User: The target is a DUF4154 domain-containing protein from Halioxenophilus aromaticivorans: MLGLLLSRRRFTAKLAIALAGVYCGLVMAEDPKQQVVKAAFVFNIAKFVSWPATNQSTNQLRICSYNTSPLGTGGELLKRRKFHGKPVVLATLEQWEGINRCTILLVSADNLTRFESDRLTAEPKSTLVIADFTQHDDLAGVAYEGVHVSLVRKGTRIGFEINLTGLEESGLKVSSELLKLADIVERPR

The starting design is an 87-residue minibinder: SDKEEIIKIRKKFFQSTIDFLDETLEEFKEEVKELKKNGPGSNEDDIKFFNQLEKAEKEFYEAIKKMMEEFMEEEEEEEKKKFKRKQ

Where do they meet?

Reply: The binder's two helices cover a largely hydrophobic surface around target A40, F41 and L77, edged by charged residues including R80, R81, R157 and K180. All structures and binding outcomes here are computed, not measured.

User: What do F13N, F50N and I64Q do together?

Reply: Binder F13 nestles among target F41, N44, I45, F48, F160 and L181, while F50 touches target F11, and I64 meets target K33 and V36. The mutant is predicted to bind worse, with no reliable placement. Swapping hydrophobic groups for polar amides probably weakens packing, though no single substitution can be blamed.

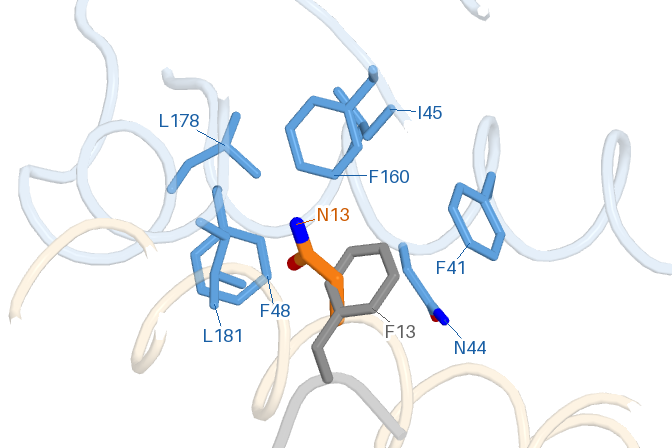
F13N overlaid on the earlier pose near target F41, I45 and F48, with the old side chain gray, the new orange and target residues blue. Each close-up shows one of several predicted models, with close polar atoms joined by dashes; the text follows the consensus of the predictions, so the two can differ.

User: What about I9V, E27Q and F60D?

Reply: I9 rests against target E177, K180 and L181, E27 forms salt bridges with target R80 and R81, and F60 lies on target K33 and V36. Together the substitutions are predicted to destabilize the complex. The pose becomes uncertain, and lost packing or lost charge pairing could be responsible.

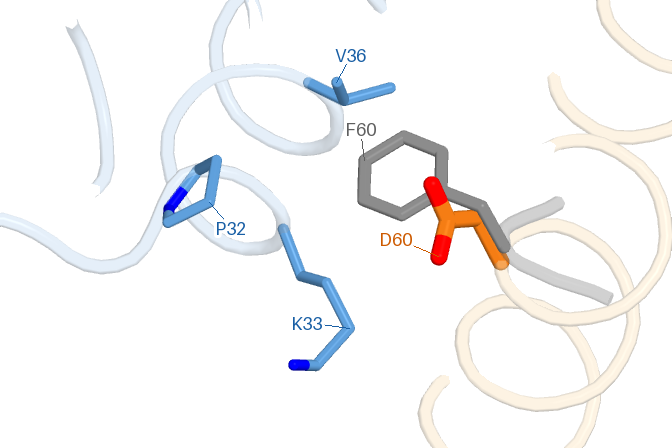
F60D overlaid on the earlier pose beside target P32, K33 and V36.

User: And E75N alone?

Reply: E75, on the second helix, makes a salt bridge with target R157. This mutant is predicted to bind worse. No dependable pose emerges, plausibly because short, neutral asparagine cannot replace that charge pair.

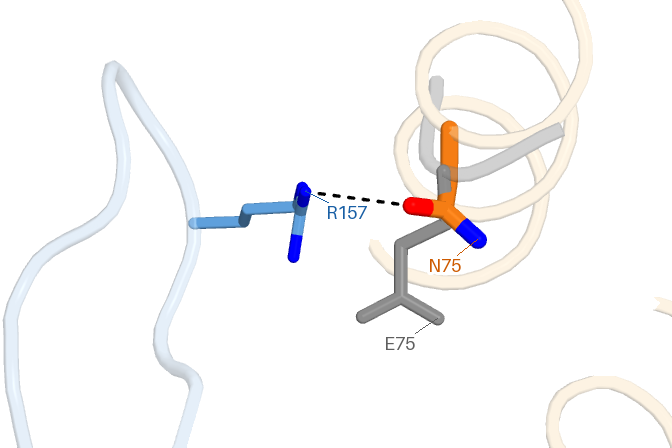
E75N beside target R157.

User: How does F50L fare?

Reply: F50 leans on target F11. Predicted binding is about the same with leucine, which makes no lasting target contact, so the ring seems dispensable. The starting sequence remains the working design.

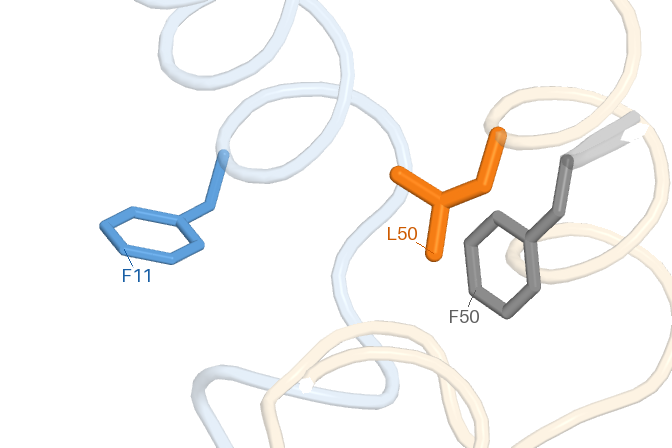
F50L beside target F11.

User: What happens with E27K?

Reply: E27 pairs with target R80 and R81. Reversing its charge is predicted to destabilize the complex. The binder's position is unresolved, but lysine would likely repel those arginines.

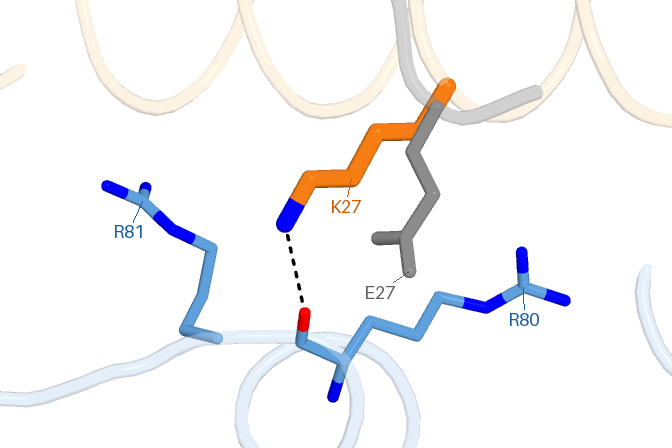
E27K beside target R80 and R81.

User: What about T17L, T24S and E70N?

Reply: T17 touches target A40 and hydrogen-bonds to target N44, T24 sits on target L77, and E70 has no steady partner. The mutant is predicted to bind far better and becomes the working design.

L17 now covers target A40, F41 and N44. S24 keeps L77 and hydrogen-bonds to target R81, while N70 stays unengaged. Binder S16 gains a hydrogen bond to N44, though binder E27 loses R80 and M68 loses F41. Leucine plausibly suits this hydrophobic patch, but its contribution is not isolated.

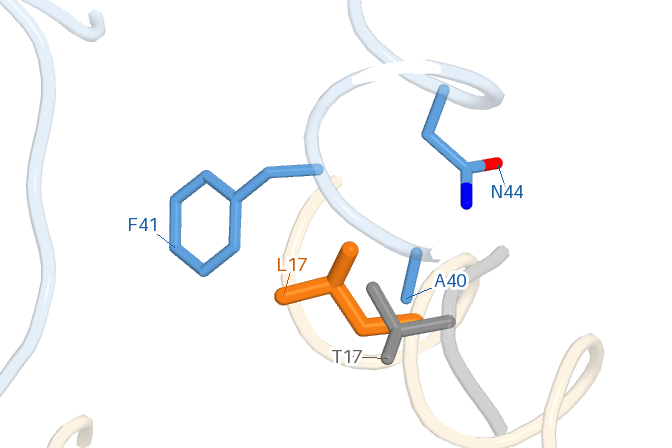
T17L beside target A40, F41 and N44.

User: What does S16G do?

Reply: S16 makes that hydrogen bond to target N44. Glycine is predicted to stabilize the complex, so it joins the working design. G16 only grazes N44, and the contacts do not explain the gain.

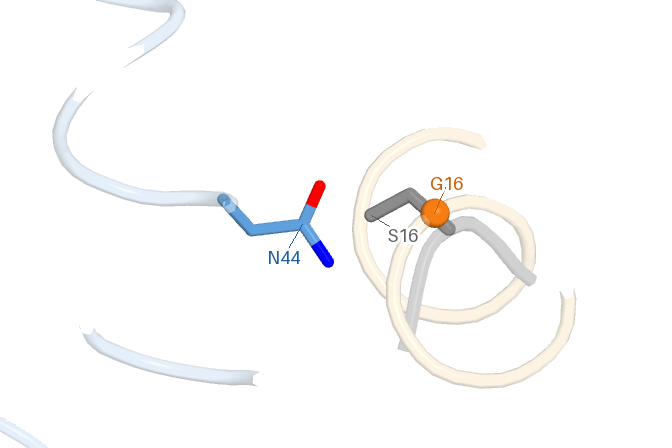
S16G beside target N44.

User: How about F60L, E75Q and E78W?

Reply: F60 spans target P32, K33 and V36, E75 lies against target R157, and E78 just brushes it. This combination is predicted to bind far worse.

The pose shifts: L60 retains only K33, Q75 hydrogen-bonds to R157, and W78 finds no steady partner. Binder F49 also loses target L15, and binder E74 its hydrogen bond to target T156. Reduced packing and less negative charge near R157 may both contribute.

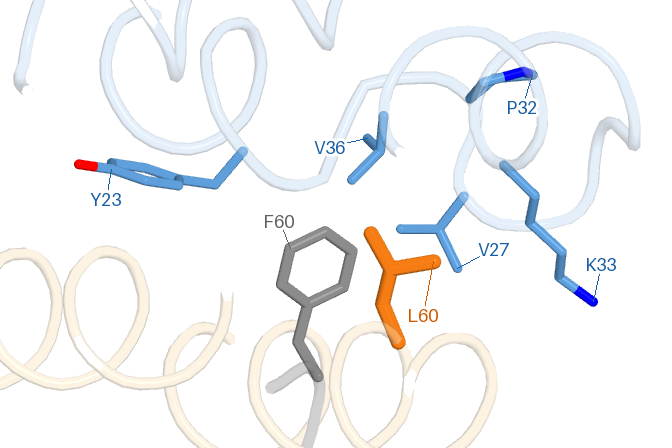
F60L with nearby target residues including P32, K33 and V36.

User: And F71N?

Reply: F71 rests on target R157. The substitution is predicted to leave binding about unchanged and is not kept. N71 still touches R157, suggesting that this contact needs no aromatic ring.

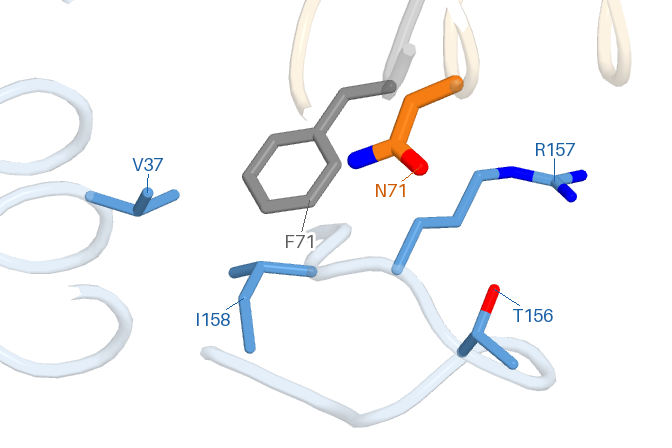
F71N among target V37, T156, R157 and I158.

User: What do S24T, N38D and E74A do?

Reply: S24 contacts target L77 and R81, N38 has no regular partner, and E74 hydrogen-bonds to target T156. The set is predicted to destabilize the complex greatly.

T24 preserves serine's contacts, D38 forms a salt bridge with target R8, and binder F60 gains target V22, but A74 loses touch with the target. That loss may matter, although the contacts do not clearly explain so large a drop.

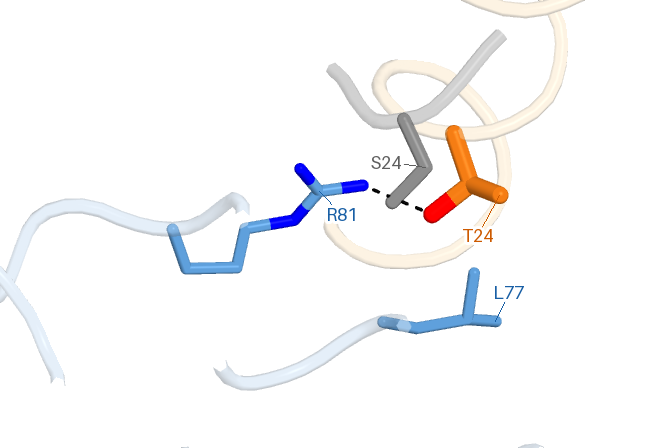
S24T beside target L77 and R81.

User: What about F14Y, E27D and I64V?

Reply: Binder F14 has no steady contact, E27 pairs with target R81, and I64 touches target K33 and V36. The mutant is predicted to bind better, and all three substitutions enter the working design.

Y14 skims target R157 and I158, D27 keeps the salt bridge, and V64 retains only K33. Binder E5 settles against target K180 and binder F71 against I158, while S24 loses its hydrogen bond. The added packing may help, but the credit cannot be divided.

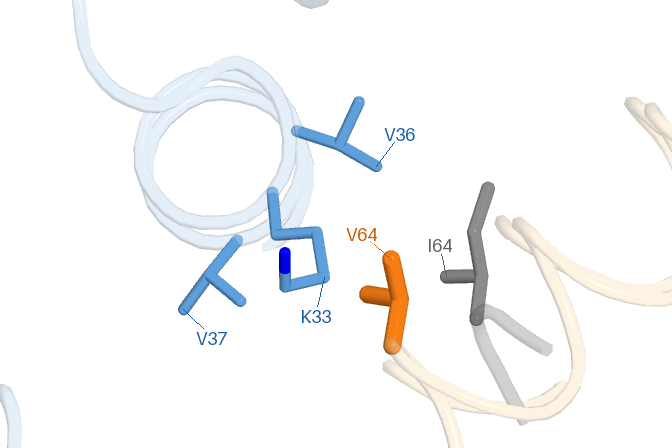
I64V beside target K33, V36 and V37.

User: How does I6V fare?

Reply: I6 lies at the fringe, just reaching target L181. Predicted binding hardly changes, and the working design keeps isoleucine. V6 brushes target K180 and L181, and binder F49 gains target A16. So peripheral a position probably has little use for the extra carbon.

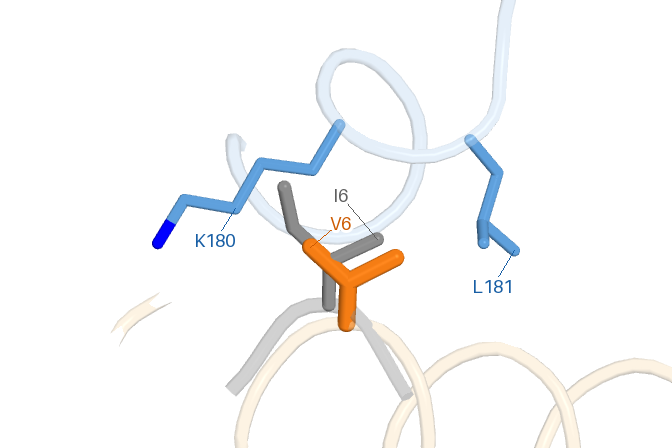
I6V beside target K180 and L181.

User: And Y61F?

Reply: Y61 sits against target L77. The mutant is predicted to bind about as well and is not adopted. F61 keeps that contact, suggesting the hydroxyl is unnecessary, while binder F50 loses target L15.

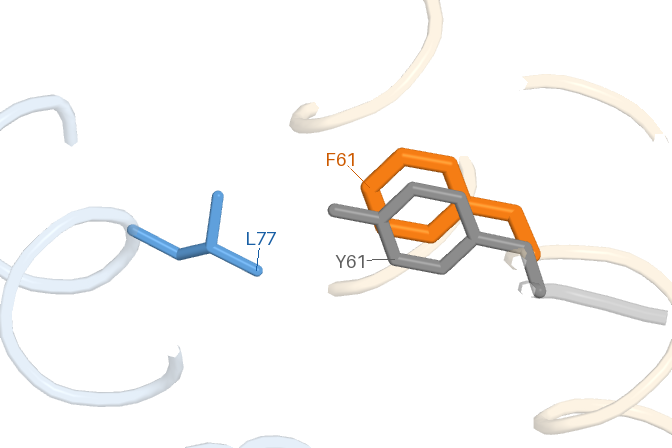
Y61F beside target L77.

User: What happens with L53F, F60L and E74D?

Reply: L53 grazes target A18, F60 covers target P32, K33 and V36, and E74 engages target T156 and R157. These substitutions are predicted to destabilize the complex.

F53 reaches target V22, but L60 holds only K33 and D74 scarcely reaches T156. Elsewhere, binder E23 leans on target R81, binder F28 meets target R80, and binder E57 replaces E31 as R80's salt-bridge partner. The smaller side chains at 60 and 74 may cost more than these gains repay.

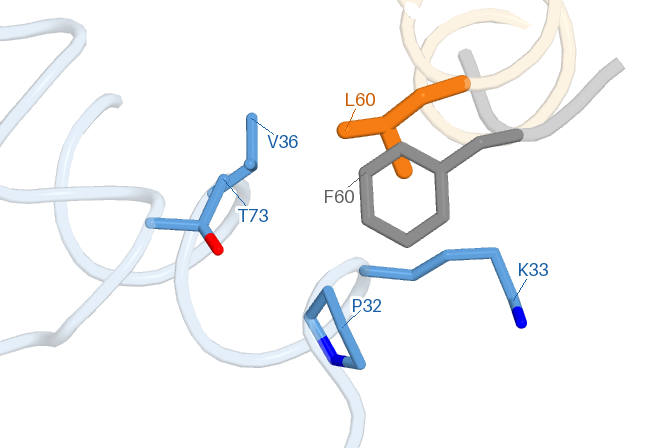
F60L beside target P32, K33, V36 and T73.

User: What about L17I, L53P and E74L?

Reply: L17 covers target A40, F41 and N44, L53 lightly meets target A18, and E74 contacts target T156 and R157. Predicted binding stays about level, so the working design stands.

I17 keeps leucine's partners, P53 has no steady contact, and L74 touches R157 without the hydrogen bond. Binder S24 regains its bond to target R81 and binder F71 meets target F41, while binder E5 loses its packing against target K180. Reaching R157 may matter more at 74 than bonding to T156, though the substitutions could offset one another.

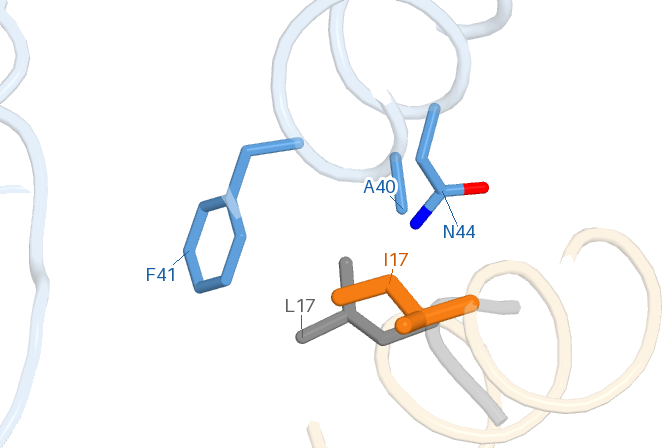
L17I beside target A40, F41 and N44.

User: Which design comes out best?

Reply: The working design with F14Y, S16G, T17L, T24S, E27D, I64V and E70N is predicted to bind far better than the start, in a confidently modelled pose: SDKEEIIKIRKKFYQGLIDFLDESLEDFKEEVKELKKNGPGSNEDDIKFFNQLEKAEKEFYEAVKKMMENFMEEEEEEEKKKFKRKQ

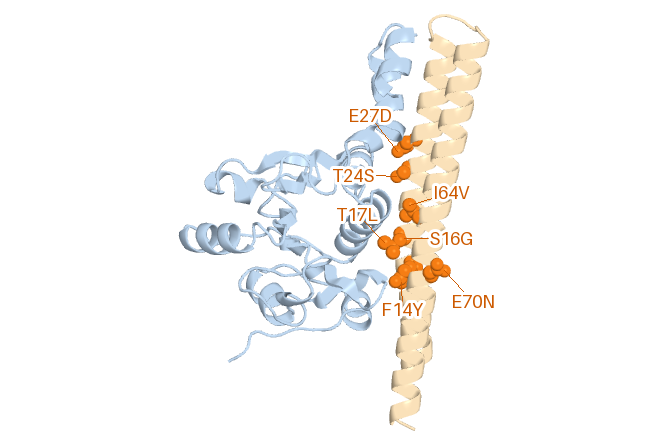
The final complex, with the target pale blue, the binder pale orange and side chains that differ from the start as orange spheres.

User: What does this target want from a binder?

Reply: The predictions favor a hydrophobic face on the first helix: I9 against target L181, F13 among target F41, I45 and F48, leucine or isoleucine at 17 over target A40, and F20 against target F43, L77 and L78. Glycine is preferred to serine at 16. Around that core, they favor an acidic residue at 27 for target R81 and glutamate at 75 for target R157. F60 near target V36 and a side chain at 74 long enough to reach R157 also look useful, though neither is isolated.

Binder positions 6, 50, 61 and 71 tolerate the single substitutions tried. The predictions disfavor lysine at 27, asparagine at 75 and, less certainly, polar replacements in the hydrophobic core or smaller residues at 60.